# Designing a minibinder for a coral fibroblast growth factor

A lone tryptophan sits among arginines and a lysine on one face of a fibroblast growth factor from stony corals (Scleractinia). That positively charged patch was the site for an 85-residue helical minibinder. Every structure here was modeled, so read each effect on binding as a prediction, not a measurement.

Target sequence: MISCNKSLTSRWGFYLQIDEQGNVHGVREKDDYCVFEMKTTDFAKVTIRGLQSNAYFAMNDRGNLYTTDTQNPSCIWKEIHHTDGYNYYESDQHNGFFLALKRRGDPKNGRETALGQVSCAFLVTTITHNAT

Starting binder: QKINFKELMKALKKLLKEAGMAGVFSDEEIEAEIKKYVKLLNEDTGKKEKVEDVKYSAKDVEDVFDNLLDLPGIDEMIAKAEAQQ

Predicted complex (target, then binder):
């Protein structure tokens, strides 16, 4: 199993978050709900699970970004390392639907997304514990 | 209070000017984004309204404006507009 604790910062400047109720947000101040296990499921494919929320990001056929505590195929994302320097996460089940946050921090519907949009662009940071 | 298509175009151009983006988008580019937005509204409501027939809310104005700022290649569009000044 290949996994690593990460935070995702949208190009808008928000930390991606799944809160304690399982709702998706972009937040200005990072907290424990902004820490994710990104686990490889196949070449260039990952699941993204909130460590605190224990919920996976998922995408449905209507383009709604949601979360679920049970891993299933809707939770698989193609990880794209784009030449613009950002990572993009395209739903494996629904080609063209991307993980995205709007400019104000709300989730964006996958039907409105496309590769290269600011809303779909993330910087991924490895979470490390403080060295003493 | 809701506004029509002509008022929406005027509001969007005003917001773009206030954001320092006057001239970044042609009228055709702005209208294309409004058409995409209305298509999604129609899918959600089951209606088949044309952009000229829709009554737009303040939230709709915000959403279309945000979609313009979100476009792929937005930095290149800005640079192109600045180079032509």
């Amino acid at each position: 199993m290949i996994s690593c604790n990460k935070s995702l910062t949208s190009r808008w400047g928000f930390y991606l978050q799944i809160d304690e109720q399982g709702n998706v947000h972009g937040v200005r101040e990072k907290d424990d709900y902004c820490v994710f296990e990104m686990k490889t499921t196949d070449f260039a494919k990952v699941t993204i699970r909130g460590l605190q929320s224990n919920a996976y990001f998922a995408m449905n056929d209507r383009g709604n970004l949601y979360t679920t505590d049970t891993q299933n195929p809707s939770c698989i994302w193609k990880e794209i390392h784009h030449t613009d320097g950002y990572n993009y996460y395209e739903s494996d089940q629904h080609n063209g639907f991307f993980l995205a946050l709007k400019r104000r921090g709300d989730p964006k519907n996958g039907r409105e997304t496309a590769l290269g949009q600011v809303s779909c662009a993330f910087l991924v940071t490895t979470i490390t514990h403080n060295a003493t | 209070q809701k506004i029509n298509f002509k008022e929406l175009m005027k509001a969007l151009k005003k917001l773009l000017k206030e954001a320092g983006m006057a001239g970044v988008f042609s009228d055709e580019e702005i209208e294309a984004e409004i058409k995409k937005y209305v298509k999604l509204l129609n899918e959600d409501t089951g209606k088949k309204e044309k952009v000229e027939d829709v009554k737009y809310s303040a939230k709709d104005v915000e959403d279309v404006f945000d979609n313009l700022l979100d476009l792929p290649g937005i930095d290149e569009m800005i640079a192109k507009a600045e180079a032509q000044q």

In the starting model, binder D70 lay against the tryptophan, target W12. It formed a salt bridge with target K108, packed against Q117 and hydrogen-bonded to V118 and S119. Other binder acids met target arginines: E43 paired with R111, D44 with R62 and R111, E62 with R104, D66 with R103 and R104, and D75 with R11.

Each round made several replacements in the template, the best design up to that point. Replacements always refer to the binder.

## Round 1

Y37→F + L40→Y + D66→R + D70→E brought a large predicted loss. The variant had no reliable pose, so its contacts could not be read. In helix 3, D66→R put a positive charge where an acid had paired with target R103 and R104, making repulsion a plausible contributor.

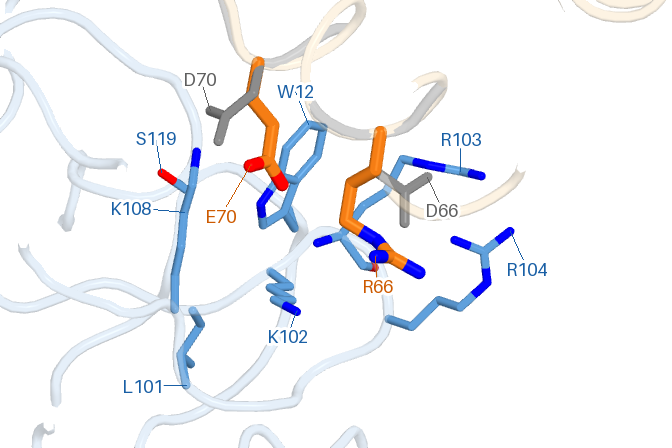
D70→E and D66→R, overlaid on the template's pose near target W12, R103, R104 and K108, with old side chains gray, new ones orange and target residues blue. The close-ups each come from a single predicted structure, whose polar contacts are dashed; the description keeps to bonds found in a majority of the models.

## Round 2

D63→I + D66→Y + D70→F scored far below the template, and the model could not place the binder with confidence. These helix 3 acids all became uncharged and bulkier. Aromatic rings could not reproduce the salt bridges to target R103, R104 and K108, which may explain the result.

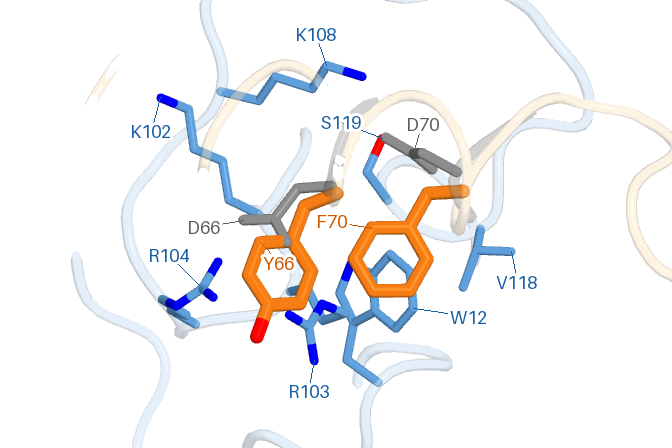
D70→F and D66→Y, overlaid on the template's pose near target W12, R103, R104 and K108.

## Round 3

With Y37→K + D63→S + D66→E, predicted binding improved, and this variant became the template. Binder E66 kept the salt bridges to target R103 and R104, though not the packing against R103. Binder K37 and S63 only grazed target E112. Elsewhere, binder N67 gained a hydrogen bond to target K108, and binder K59 no longer sat near the like charge of target K102. Either shift might have helped.

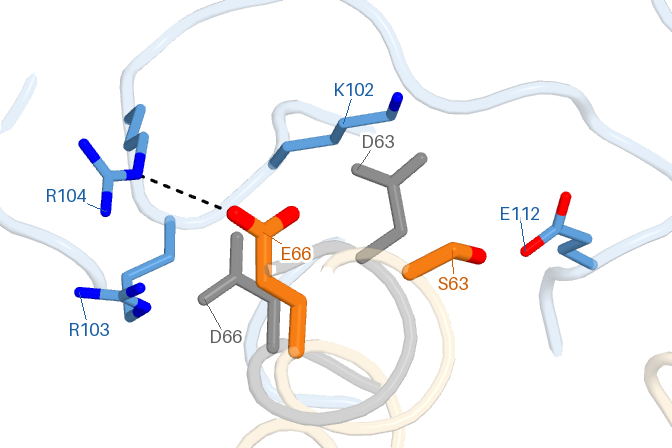
D66→E and D63→S beside target K102, R103, R104 and E112.

## Round 4

L40→I + E66→D + M77→Y gave a predicted gain and was carried forward. In helix 2, binder I40 packed against target R111 as well as E112, where the leucine had by then reached only E112. Binder D66 regained packing against target R103, and binder E62 against R104. Position 77 made no lasting contact. Closer packing along the arginine side chains is a possible reason for the gain.

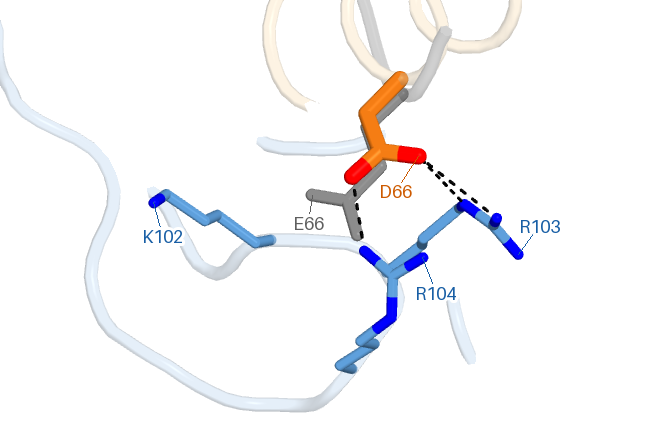
E66→D beside target K102, R103 and R104.

## Round 5

E62→Y + S63→N + D70→N was strongly disfavored by the calculation and yielded no dependable pose. Asparagine has nearly the shape of aspartate but lacks the charge that paired with target K108. Tyrosine likewise removed the acid facing target R104, so the cost could not be assigned to position 70 alone.

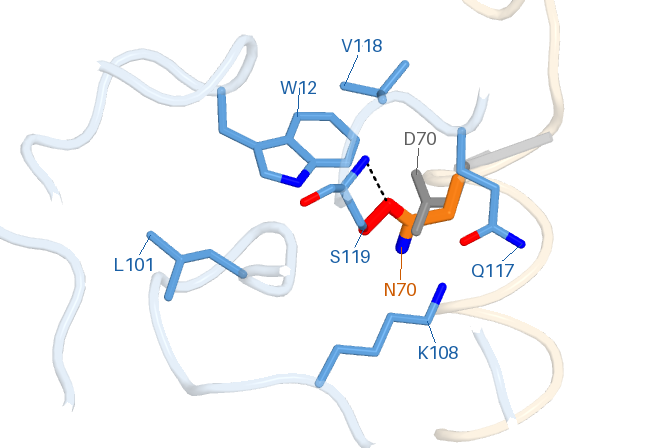
D70→N among target W12, K108, Q117, V118 and S119.

## Round 6

Predicted binding was greatly reduced by K37→M + D70→E + P72→A. Binder E70 still paired with target K108, but the pose shifted and the backbone-to-backbone hydrogen bond with V118 disappeared, perhaps because the longer side chain displaced the binder. A72 lost the proline's packing against target G116 and Q117. M37 lost the salt bridge that K37 made with target E112 in this template, and binder D75 let go of target R11.

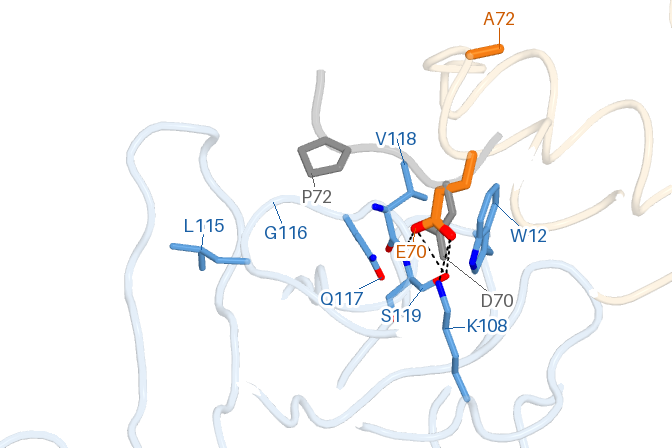
D70→E and P72→A near target W12, K108, G116, Q117 and V118.

## Round 7

I40→F + D70→T + P72→I proved far inferior by the score, with no trustworthy placement. Threonine can hydrogen-bond, but it offers target K108 no charge. The other replacements reshaped side chains that had fitted against target R111 and E112, and against G116 and Q117, so any of them could have contributed.

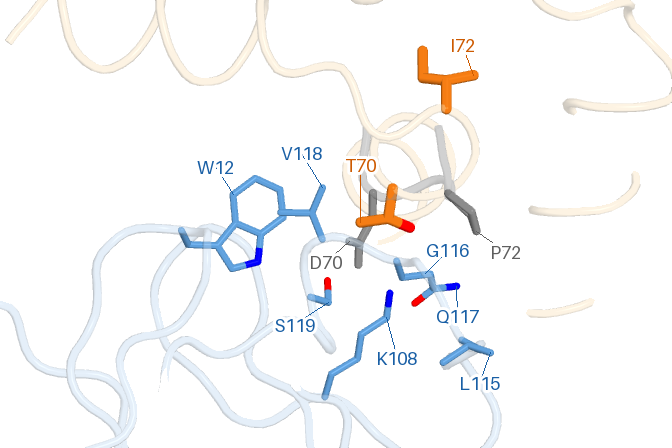
D70→T and P72→I near target W12, K108, G116 and Q117.

## Round 8

A large predicted loss followed Q1→G + K14→E + G23→K + K37→F. Of these positions, only 37 had been in steady contact with the target. Phenylalanine gave up the salt bridge to target E112, and binder N67 also lost its hydrogen bonds to target K108 and E112. Those polar contacts are the visible explanation, although the distant replacements may have acted through the binder's fold.

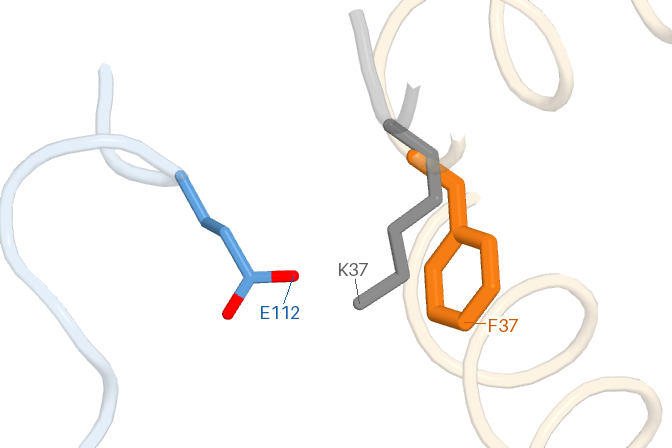
K37→F beside target E112.

## Round 9

I40→V + E43→R + D44→Y + D70→E fell far below the template in score, leaving the pose uncertain. Binder E43 and D44 had faced target R111, with D44 also reaching R62. Turning that acidic pair into an arginine and a tyrosine probably exchanged attraction for repulsion, while position 70 was disturbed as well.

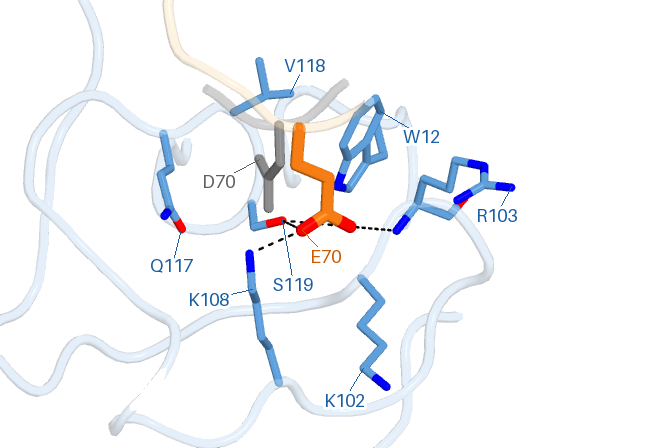
D70→E near target W12, K108, Q117, V118 and S119.

## Round 10

The calculation heavily disfavored E43→R + D44→E + E62→Q, and no convincing pose emerged. Binder D70 was retained, so it was not enough by itself to hold the modeled complex. The likely problems were a positive charge facing target R111 and a neutralized partner for target R104.

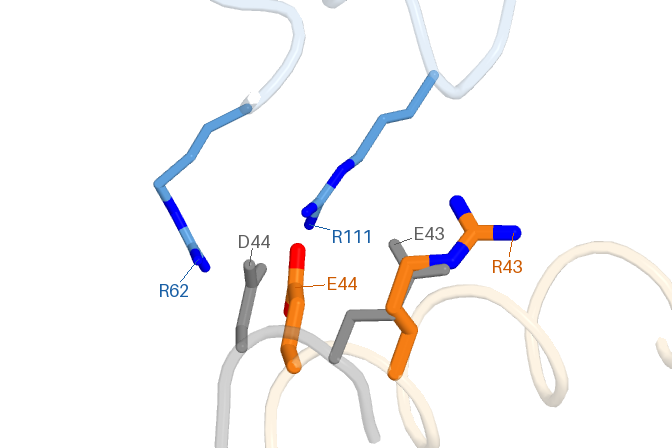
E43→R and D44→E beside target R62 and R111.

## Round 11

For I40→H + D44→S + D70→T, predicted binding was sharply reduced, and the binder could not be reliably positioned. Serine and threonine kept these positions small and polar, but removed the charges that had met target R62, R111 and K108. This suggested that polarity alone was a poor substitute.

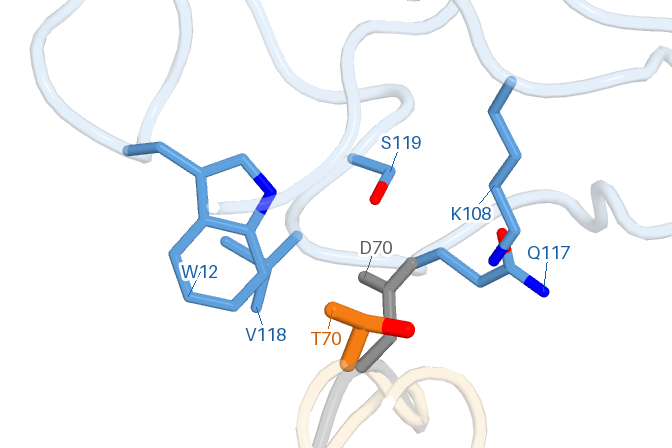
D70→T, overlaid on the template's pose near target W12, K108, V118 and S119.

## Round 12

I40→L + E43→R + N67→Y scored below the template. None of the new side chains held a steady contact, and even the unchanged binder K37 and D44 lost their salt bridges. New packing by binder F65 against target R103, and by L69 against W12, did not compensate. Helix 2 appeared to have disengaged, perhaps repelled by target R111.

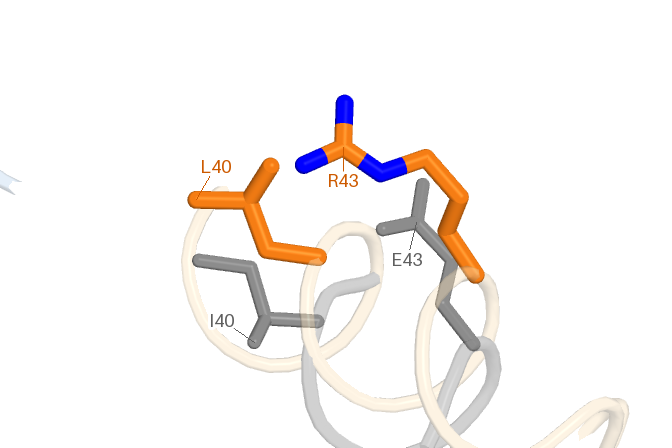
I40→L and E43→R, with the old binder overlaid on the new pose and no target residue near enough to draw.

## Round 13

I40→V + E43→R + D44→K + E62→F produced a predicted loss. All the replaced positions lost touch with the target, and the polar contacts of binder K37 and N67 went too. Helix 2 now presented positive charges where acids had met target R62 and R111, a likely reason for its release.

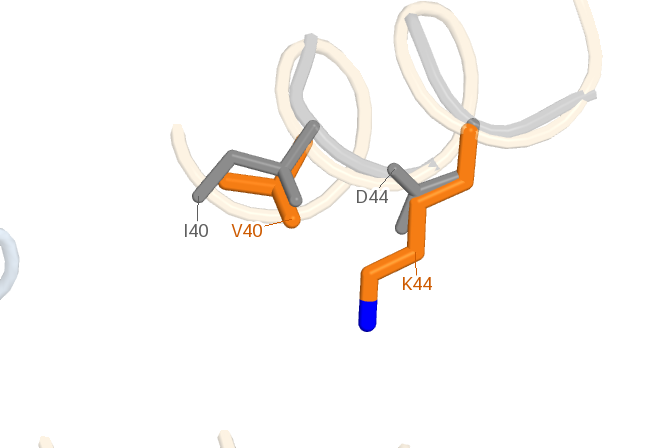
I40→V and D44→K, with the old binder overlaid on the new pose and no target residue within drawing range.

## Round 14

E43→D + D66→E + P72→Q was much inferior by the score, although it preserved every charge. Binder D43 no longer paired with target R111, perhaps being too short, and Q72 lost the packing against target G116 and Q117. Binder E66 held target R103 but not R104. Since E66 had been part of a gain in round 3, the other replacements were the likelier causes.

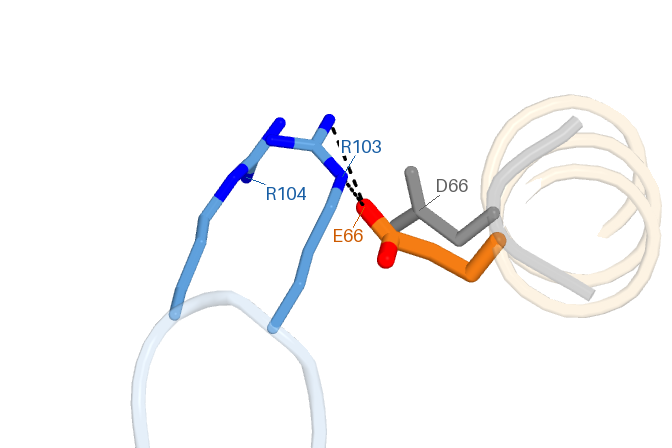
D66→E beside target R103 and R104.

## Round 15

With K37→M + E43→Y + G73→H + D75→E came a steep predicted loss. Binder Y43 merely brushed target R62 and R111, M37 lost target E112, and H73 made no lasting contact. In helix 4, E75 kept its charge yet lost the salt bridge to target R11. Broken ion pairs across the interface probably added up.

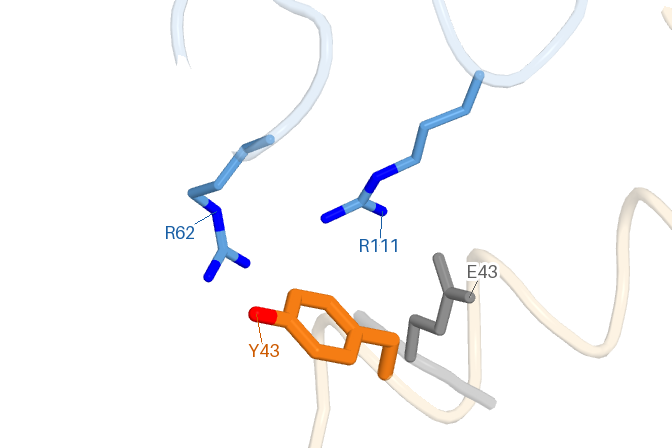
E43→Y beside target R62 and R111.

## Round 16

Q1→G + T45→S + D66→E + I74→M was favored by the calculation and became the template. Positions 1 and 45 had no steady target contact, and M74 only skimmed target V118. Binder E66 paired with target R103 alone, and binder E62 also left R104. Meanwhile, binder D70 gained a hydrogen bond to target W12, and binder D75 packed against target R11 and W12. A closer fit around the tryptophan may have outweighed the lost contacts.

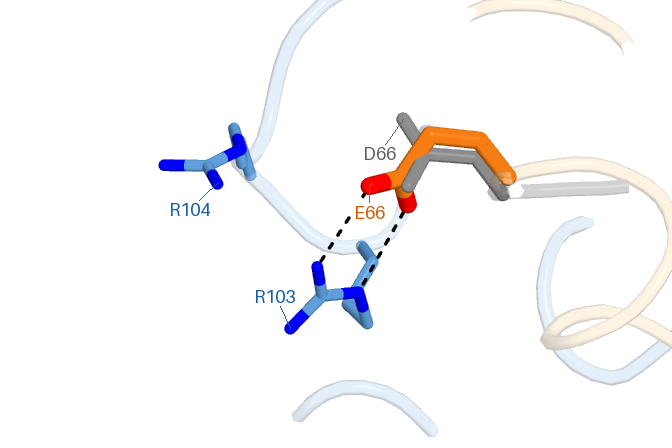
D66→E next to target R103 and R104.

## Round 17

K17→A + S26→T + I78→V left predicted binding essentially unchanged, and the template was kept. Positions 17 and 26 made no lasting target contact. Binder V78 packed against target W12, which the isoleucine had only grazed, but binder E76 lost a salt bridge to target R11. These effects may have canceled.

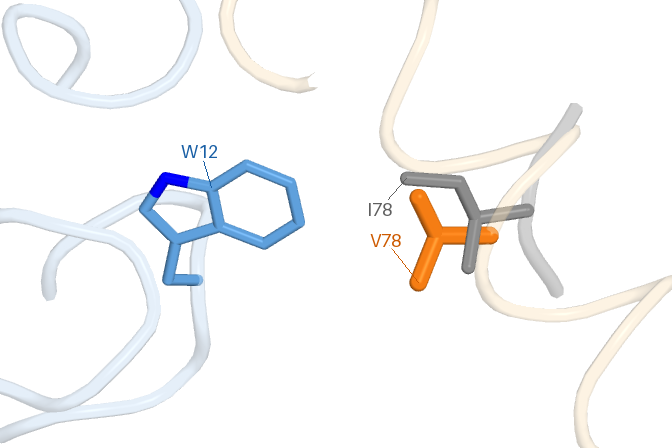
I78→V beside target W12.

## The final design

The best design came from round 16. It had a confidently modeled interface and scored far above the start, carrying Q1→G + Y37→K + L40→I + T45→S + D63→S + D66→E + I74→M + M77→Y.

Final binder: GKINFKELMKALKKLLKEAGMAGVFSDEEIEAEIKKKVKILNEDSGKKEKVEDVKYSAKDVESVFENLLDLPGMDEYIAKAEAQQ

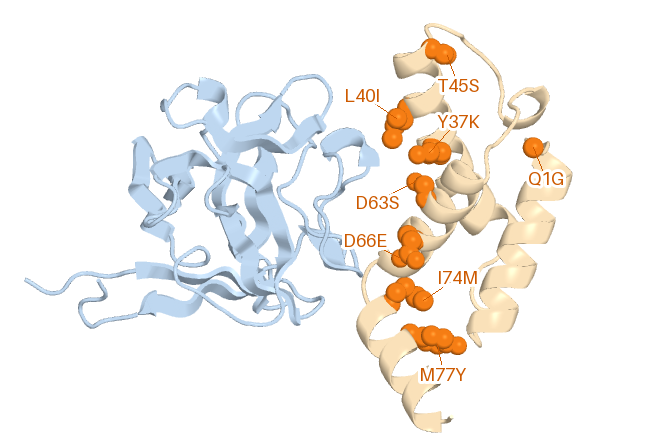
The whole final complex, with the target pale blue, the binder pale orange and side chains that differ from the start as orange spheres.

## What this target wants

The predictions favored well-placed acids against this basic surface, although no replacement was tested alone. At the center they favored aspartate at binder position 70, pairing with target K108 and hydrogen-bonding to W12, V118 and S119. Every variant with glutamate, asparagine, threonine or phenylalanine there suffered a large predicted loss.

On helix 2, they favored binder E43 and D44 against target R111 and R62, with isoleucine at 40 packing on R111 and E112. Lysine at 37 fared better than methionine or phenylalanine, although it was not among the final interface contacts.

On helix 3, either acid suited position 66, facing target R103, with binder L69 packing alongside. Neutral, polar S63 and N67 supplied hydrogen bonds to target E112, and N67 also to K108. Further along, the models favored binder P72 against target G116, D75 against R11 and W12, and E76 against R11. Contact with target R104 appeared dispensable, though variants that neutralized binder E62 all scored lower.

The predictions argued against positive charges facing the target's arginines, aromatics in place of the interface acids, and loss of the proline. Outside position 66, they also counseled caution in swapping aspartate and glutamate, since reach seemed to matter as well as charge.